# Nanobody substitutions against an OBG-type G domain

The target is an OBG-type G domain-containing protein from the Microgenomates group.

Target sequence: MPHVEKTEILIHCIDAAAENPKKIYETVRNEFKQFNPLLLNKLEIILITKTDLVSEKKLKEIIPILKKIKKEVLTYSLYNQESIAVLKQKIKDSLKAKA

Starting nanobody, numbered sequentially along the chain: QVQLQESGGGLVQAGGSLRLSCAASERDDDIDYMGWFRQAPGREREFLAQINVNTGSTYYAESVKDRTTISRDNAKNTVYLEMNNLNADDTGIYFCAASLVWTPGDRRIYLYWGQGTQVTVSS

Co-folded model of the target and the binder:
């Protein structure tokens, strides 16, 4: 039977101001596990949001913490239209890799 | 901790070219991107180019993309910036920087910085 391929990507948004971003990530992952464990198998992108609202010191703290989770990490700011274009391109690239 | 060192700056004639190098002191598996910025006196740092050191994929500022090339030599942990057809507005301090994640040229996302190398374009 032919399969109709529709790739689903989870975009996990974490506010750049978060005090404990790893715990926030783990909490959401645990909620996915309780609701529907199949969600844990989807391709996942961590999106650090509101980067324009935090200091450089905070960015230097949060980015390495989230990078160590070993998922694709992108940054986003509402005031940076190029960050929107990059997110779109990364989603397109991820969908092609699944094909 | 990785340290970045730029070289290749100096005096260049208008219409000429520059080729800068940025050597990283060690390989850091979490660093996926290296890029170049410049700073003219009294101005903020301006993004020029970025390369994914693992894939070679590049991203350029629109204002310079037609005359600028970023490249890499992973055996030497080094990236290069070439820029042609220089003019007086290209004078400034050129900085190498490194990031763990892709950025649309936002300097605040780059975590590691070199000391900079001066490029002066004379007419």
């Amino acid at each position: 039977m032919p399969h109709v391929e529709k790739t689903e990507i989870l975009i996990h948004c974490i506010d750049a101001a978060a005090e404990n971003p790893k715990k926030i990530y783990e909490t959401v992952r645990n909620e996915f596990k309780q609701f529907n464990p199949l969600l844990l198998n989807k391709l996942e992108i961590i999106l650090i949001t509101k980067t324009d609202l935090v200091s450089e010191k905070k960015l230097k703290e949060i980015i390495p913490i989230l990078k160590k989770i070993k998922k694709e990490v992108l940054t986003y700011s509402l005031y940076n239209q190029e960050s929107i274009a990059v997110l779109k391109q990364k989603i397109k690239d991820s969908l092609k890799a699944k094909a | 901790q990785v340290q970045l060192q730029e070289s290749g700056g100096g005096l260049v004639q208008a219409g000429g070219s520059l080729r800068l190098s940025c050597a990283a002191s060690e390989r850091d598996d979490d660093i996926d991107y290296m890029g170049w910025f410049r700073q003219a006196p009294g101005r903020e740092r301006e993004f020029l180019a970025q390369i994914n050191v693992n894939t070679g994929s590049t991203y350029y500022a629109e204002s310079v993309k037609d005359r600028t090339t970023i490249s890499r030599d992973n055996a030497k942990n080094t990236v290069y910036l070439e820029m042609n057809n220089l003019n007086a507005d290209d004078t400034g301090i050129y900085f190498c920087a490194a990031s763990l994640v892709w950025t649309p040229g936002d300097r605040r996302i780059y975590l590691y910085w070199g000391q900079g190398t001066q490029v002066t374009v004379s007419s």

All structures and effects on binding described here come from computational prediction, and none has been measured in a laboratory.

## R107Y + I109S

What happens when the nanobody's CDR3 receives R107Y + I109S?

Predicted binding is reduced, so the starting design remains the parent sequence, the best so far against which each mutant is compared. The binder's Arg107 forms a salt bridge with target Glu56, while Ile109 packs against target Leu59, Ile63 and Thr75. The mutant cannot be placed confidently on the target. Serine is probably too small and polar for that largely hydrophobic patch, though either substitution could be responsible.

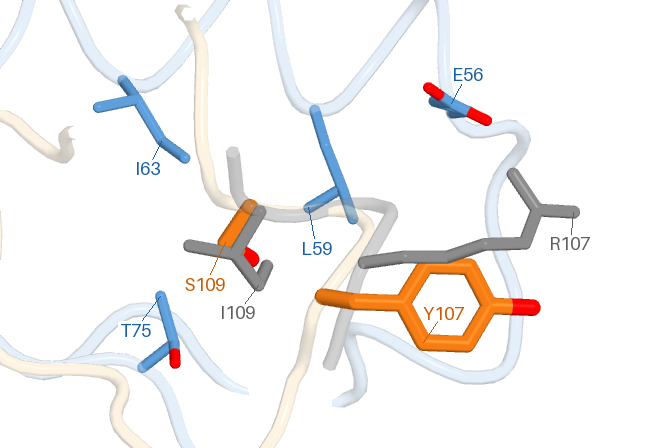
R107Y + I109S beside target Glu56, Leu59, Ile63 and Thr75, with old side chains gray, new ones orange and target residues blue. Throughout, dashed lines are the polar contacts of just the one model drawn; some don't hold up in repeat predictions, and the text doesn't count them.

## Y59K + I109T

How does Y59K + I109T, spanning CDR2 and CDR3, compare with the parent sequence?

The modelled interaction gets weaker, and the parent sequence stays. The binder's Tyr59 hydrogen-bonds to target Glu82, and Ile109 rests on the patch around target Ile63. Threonine keeps isoleucine's branching but is smaller and more polar, which may suit that patch poorly. With no reliable pose for the mutant, lysine's contribution is unknown.

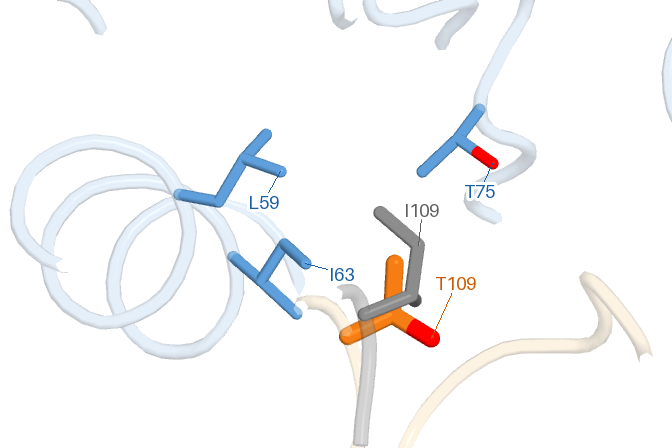
I109T with target Leu59, Ile63 and Thr75.

## L111Y

What does L111Y, late in CDR3, do on its own?

It is predicted to be deleterious and is dropped. The binder's Leu111 lies against target Lys60 and Pro64, whereas the mutant's binding mode is uncertain. A compact aliphatic side chain may fit this helix surface better than a long, rigid ring.

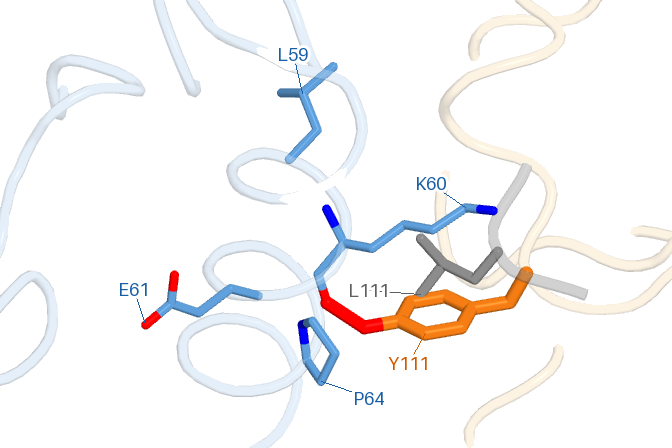
L111Y with target Leu59, Lys60, Glu61 and Pro64.

## D32Q

What is the effect of D32Q in CDR1?

The result is a predicted loss, leaving the parent sequence in place. The binder's Asp32 makes a salt bridge with target Lys67. Glutamine can form hydrogen bonds but has no charge, and the complex is no longer modelled with confidence. This suggests that the charge pairing matters.

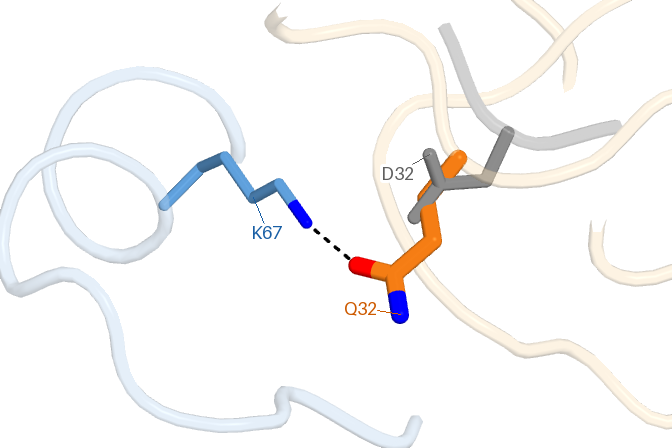
D32Q with target Lys67.

## D32N + Y33F

How do the neighboring CDR1 substitutions D32N + Y33F fare?

Predicted binding is sharply reduced, and neither is kept. Asparagine preserves the size of the binder's Asp32 but cannot form its salt bridge with target Lys67. Phenylalanine removes the hydroxyl of Tyr33, which only grazes target Lys90. No dependable pose emerges. The missing charge is a plausible cause, but the hydroxyl may count too.

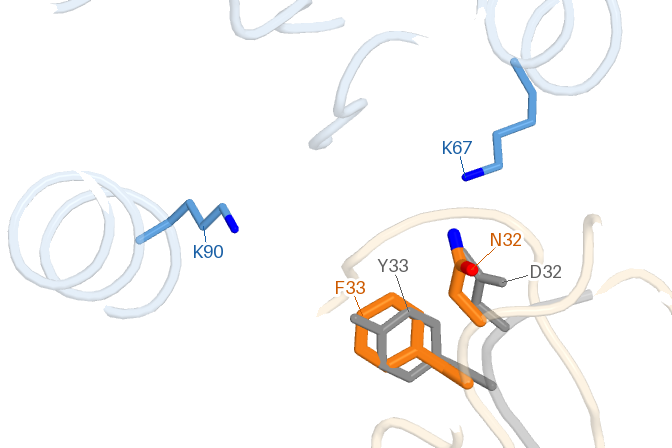
D32N + Y33F with target Lys67 and Lys90.

## Y33L + R107N

What follows from pairing Y33L in CDR1 with R107N in CDR3?

This pair is predicted to impair binding and is set aside. The binder gives up the ring of Tyr33, marginally in contact with target Lys90, and the charge that Arg107 offers target Glu56. The mutant's placement is unresolved, so the contacts cannot show which loss matters.

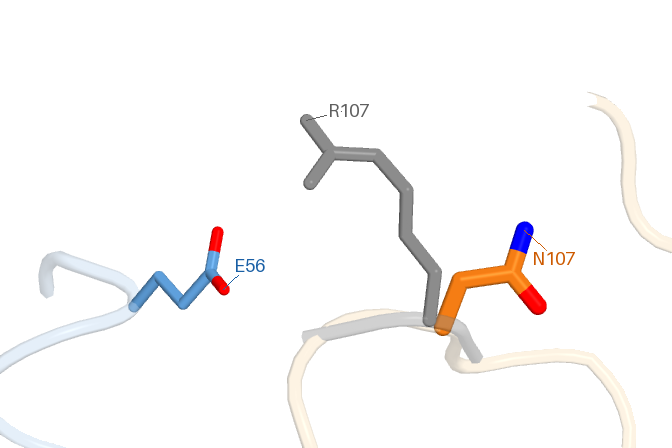
R107N with target Glu56.

## D30S + Y59G

What happens with D30S + Y59G, which shrinks a side chain in each of CDR1 and CDR2?

The combination is predicted to be about neutral, and the parent sequence is retained. The binder's Asp30 only brushes target Lys67, Lys68 and Lys70, and Ser30 still brushes Lys67. Gly59 loses tyrosine's hydrogen bond to target Glu82 and makes no lasting contact. Unless the two effects cancel, neither original side chain seems to contribute much.

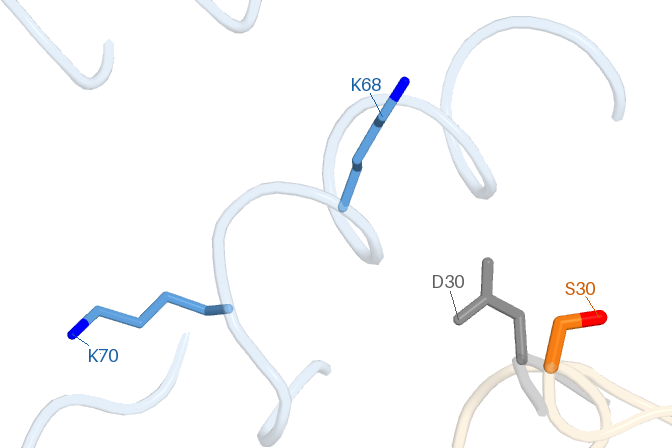
D30S with target Lys68 and Lys70.

## L100A + P104R

How does CDR3 respond to L100A + P104R?

There is a large predicted loss, and the mutant is discarded. The binder's Leu100 packs against target Ile63, Pro64 and Lys67, and its backbone hydrogen-bonds to Lys67. Pro104 rests on target Ser83. Alanine removes most of a hydrophobic contact surface, while arginine replaces a small ring with a long, charged chain. Either could explain why no convincing complex is found.

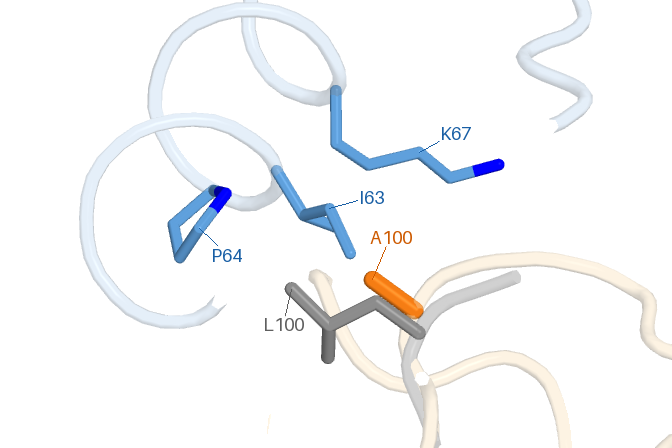
L100A with target Ile63, Pro64 and Lys67.

## R107F

What does R107F do as a single CDR3 substitution?

Predicted binding is essentially unchanged, so the parent sequence stays. The salt bridge from the binder's Arg107 to target Glu56 disappears, and Phe107 finds no stable contact to replace it. That bridge therefore looks dispensable, perhaps because water competes for exposed charges. By inference, the earlier losses involving position 107 may owe more to I109S and Y33L.

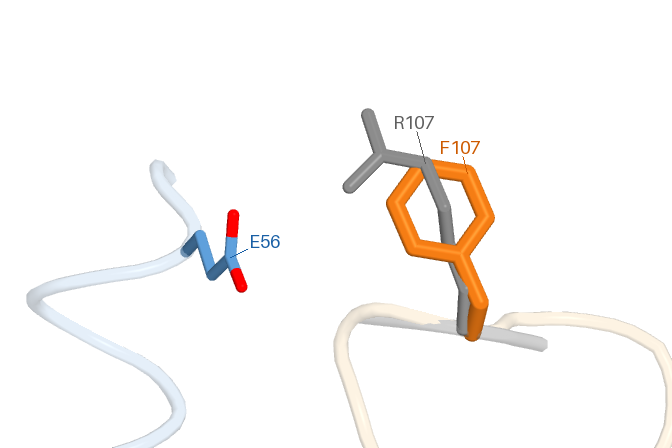
R107F with target Glu56.

## V101L + I109L

What is the outcome of V101L + I109L, both in CDR3?

The modelled interaction weakens, and both are dropped. The binder's Val101 contacts target Ile63 and Val73, and Ile109 contacts target Leu59, Ile63 and Thr75. Leucine keeps both positions hydrophobic but moves the branch point and adds bulk at 101. The mutant lacks a trustworthy pose, suggesting that shape matters at one or both positions.

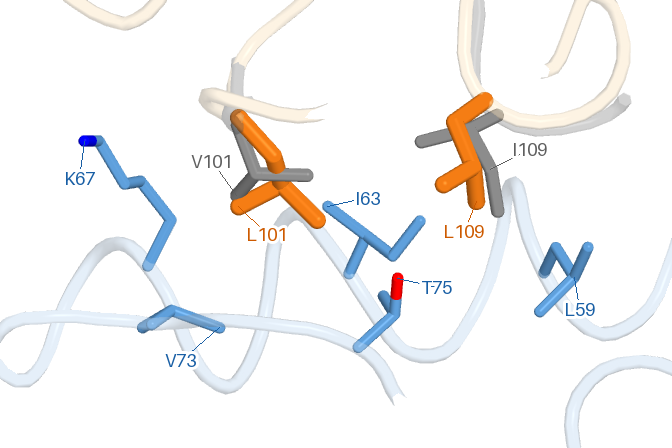
V101L + I109L with target Leu59, Ile63, Lys67, Val73 and Thr75.

## L100Y

How does L100Y in CDR3 compare with the parent sequence?

It is predicted to impair binding and is not adopted. The binder's Leu100 sits among target Ile63, Pro64 and Lys67, but with tyrosine the docking becomes uncertain. The ring may be too bulky there. Alanine was also part of a predicted loss, consistent with a preference for a medium-sized aliphatic residue.

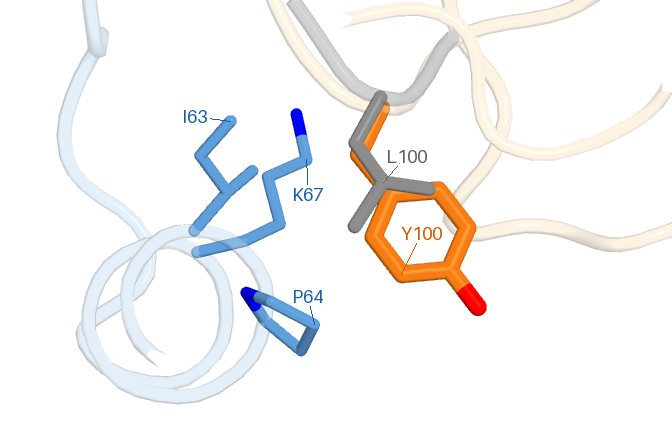
L100Y with target Ile63, Pro64 and Lys67.

## R108Y + L111Q

What comes of the CDR3 pair R108Y + L111Q?

It is predicted to be strongly deleterious, so the parent sequence stands. The binder's Arg108 hydrogen-bonds to the backbone of target Thr51 and Val54 and lies along Glu56 and Leu59. Tyrosine is unlikely to reproduce that arrangement of donors. Glutamine also makes position 111 polar where leucine meets target Lys60 and Pro64. The mutant has no well-defined pose, and the two effects cannot be separated.

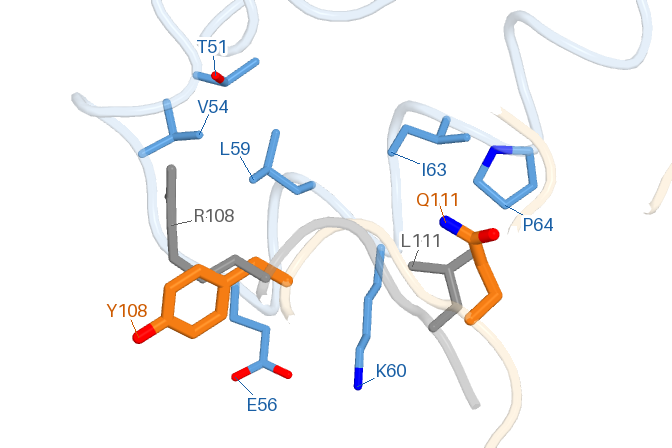
R108Y + L111Q with target Thr51, Val54, Glu56, Leu59, Lys60, Ile63 and Pro64.

## W102Y + R107E

What does W102Y + R107E do in CDR3?

Predicted binding is reduced, and the mutant is rejected. The binder's Tyr102 still packs on target Val86, as tryptophan does, and Thr103 gains a hydrogen bond to target Thr75. Glu107 loses the salt bridge to target Glu56 and has no persistent contact. Since R107F shows that bridge to be expendable in the predictions, the smaller ring or the added negative charge is a likelier cause.

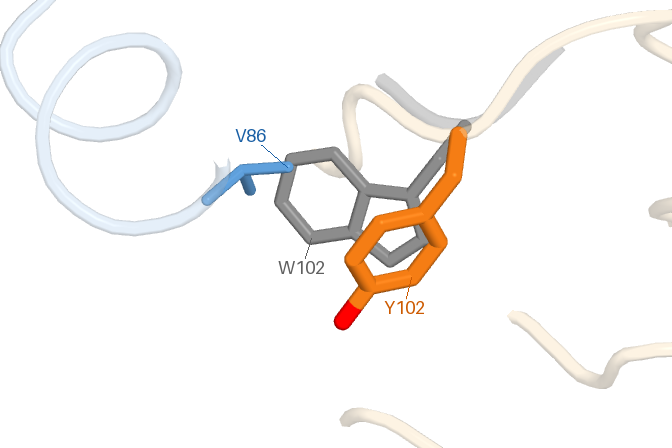
W102Y with target Val86.

## S57E + R107K

What happens when S57E in CDR2 is combined with R107K in CDR3?

There is a large predicted gain, and this mutant becomes the parent sequence. The binder's Ser57 has no regular partner, whereas Glu57 packs against target Lys90 and forms a salt bridge with it, despite the like charge of nearby target Asp93. Lys107 gives up the bridge to target Glu56 without replacing it. Meanwhile, the binder's Trp102 gains a backbone-to-backbone hydrogen bond with target Val73 and packing against Leu87. The new charge pair and better seating of Trp102 plausibly explain the gain, although neither substitution is tested alone.

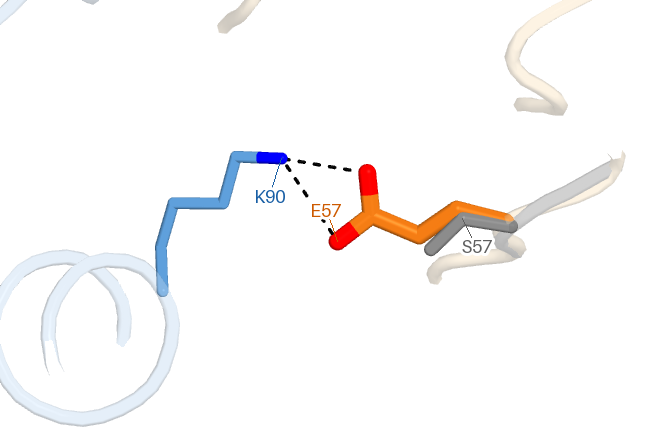
S57E with target Lys90, the old binder overlaid on the new pose.

## P104L

What effect does P104L in CDR3 have on this parent sequence?

It is predicted to be beneficial and is carried forward. The binder's Pro104 contacts target Ser83 and Val86. Leu104 keeps Val86 and trades Ser83 for target Tyr76 and Glu82. The longer nonpolar side chain probably helps by reaching more surface, including an aromatic residue.

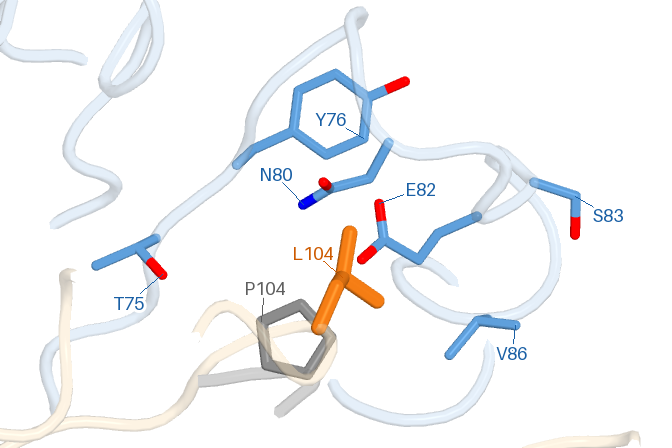
P104L with target Thr75, Tyr76, Asn80, Glu82, Ser83 and Val86.

## Y59L + L104P

How does Y59L + L104P fare, changing CDR2 while restoring proline in CDR3?

The modelled interaction gets stronger, making this the new parent sequence. The binder's Tyr59 by now packs on target Val86, and leucine keeps that contact. Pro104 returns to target Ser83 and Val86, leaving Tyr76 and Glu82.

This mutant differs from the S57E + R107K design only by Y59L, so that substitution is predicted to improve binding when proline occupies 104. Leucine may fit against target Val86 more comfortably, though the contacts alone do not explain the gain. Leucine at both positions is untested.

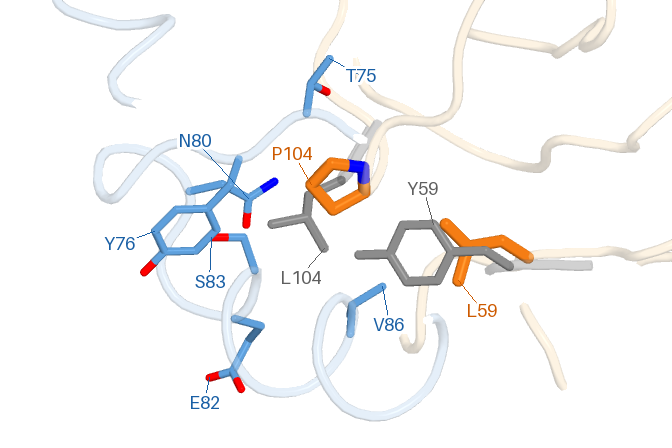
Y59L + L104P with target Thr75, Tyr76, Asn80, Glu82, Ser83 and Val86.

## D32A + L59F

What is the result of D32A in CDR1 together with L59F in CDR2?

Predicted binding falls steeply, and the parent sequence is kept. Alanine cannot make the salt bridge between the binder's Asp32 and target Lys67, while phenylalanine puts a ring where leucine meets target Val86. The model gives no reliable complex. Every replacement of Asp32 accompanies a predicted loss, which points to the charge, though phenylalanine may contribute.

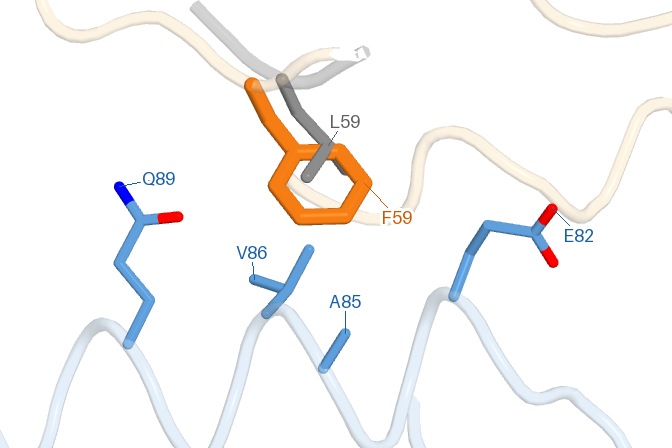
L59F with target Glu82, Ala85, Val86 and Gln89.

## Y33E

What does Y33E in CDR1 do by itself?

It causes a large predicted loss and is not kept. The binder's Tyr33 makes only glancing contact with target Glu72 and Lys90, yet the mutant cannot be docked with confidence. Such light contacts do not explain the effect. Glutamate might be repelled by Glu72, or tyrosine might support the binder's own loops, which would also fit the losses involving Y33F and Y33L.

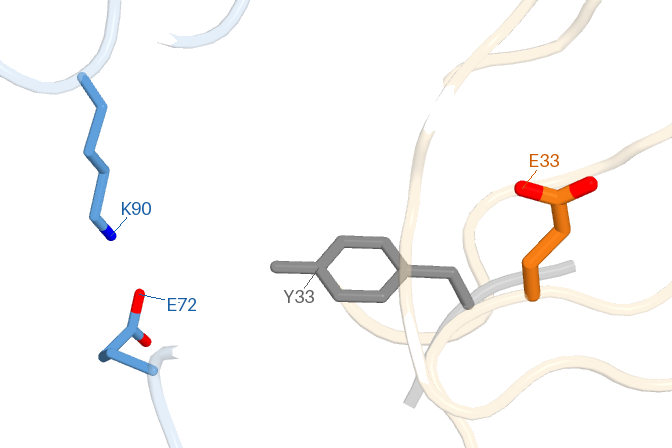
Y33E with target Glu72 and Lys90.

## W102Y + T103Q

How do the adjacent CDR3 substitutions W102Y + T103Q perform?

They are predicted to impair binding severely, and the parent sequence remains. The binder's Trp102 now packs against target Leu74, Val86, Leu87 and Lys90, with its backbone hydrogen-bonded to target Val73 and Thr75. Thr103 only skims target Thr75. The mutant's position is uncertain. Tyrosine may fill the site too incompletely to hold this backbone pairing, but W102Y is never tested alone, and glutamine could also disturb the loop.

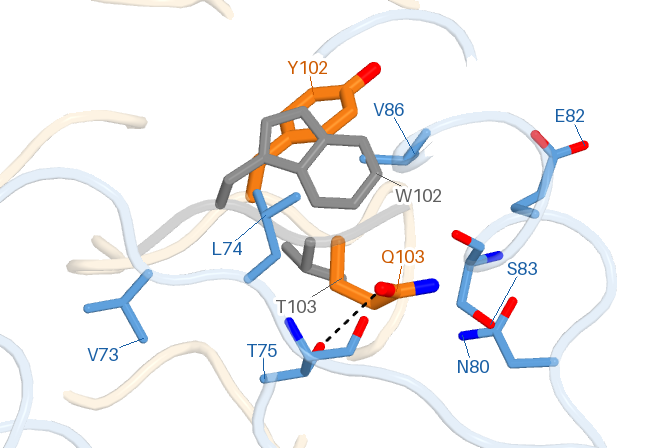
W102Y + T103Q with target Val73, Leu74, Thr75, Asn80, Glu82, Ser83 and Val86.

## What the predictions favor

The best design carries S57E + Y59L + R107K. Its predicted binding is greatly improved over the start, and its interface is modelled with confidence.

Final sequence: QVQLQESGGGLVQAGGSLRLSCAASERDDDIDYMGWFRQAPGREREFLAQINVNTGETLYAESVKDRTTISRDNAKNTVYLEMNNLNADDTGIYFCAASLVWTPGDKRIYLYWGQGTQVTVSS

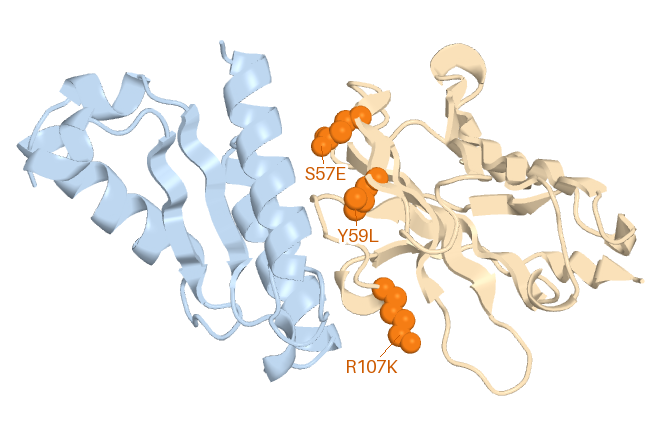
The final complex, with the target pale blue, the binder pale orange and side chains that differ from the start shown as orange spheres.

The predictions favor a hydrophobic CDR3 with closely fitted shapes. The binder's Leu100, Val101 and Ile109 surround target Ile63, Leu111 rests on target Lys60, and Trp102 lies between the target's Val73–Thr75 strand and the helix bearing Val86. Arg108 supplies hydrogen bonds to the target backbone. Evidence for Val101, Trp102, Arg108 and Ile109 comes only from their contacts and from double mutants.

Around this core, the predictions favor acidic binder residues at 32 and 57, paired with target Lys67 and Lys90, along with leucine at 59 against target Val86 and tyrosine at 33. Position 104 accepts proline or leucine, while 30 and 107 appear more tolerant.

The changes to avoid, according to these models, are neutralizing the binder's Asp32, putting an acid at 33, placing tyrosine at 100 or 111, and probably shrinking the hydrophobic CDR3 side chains or making them polar.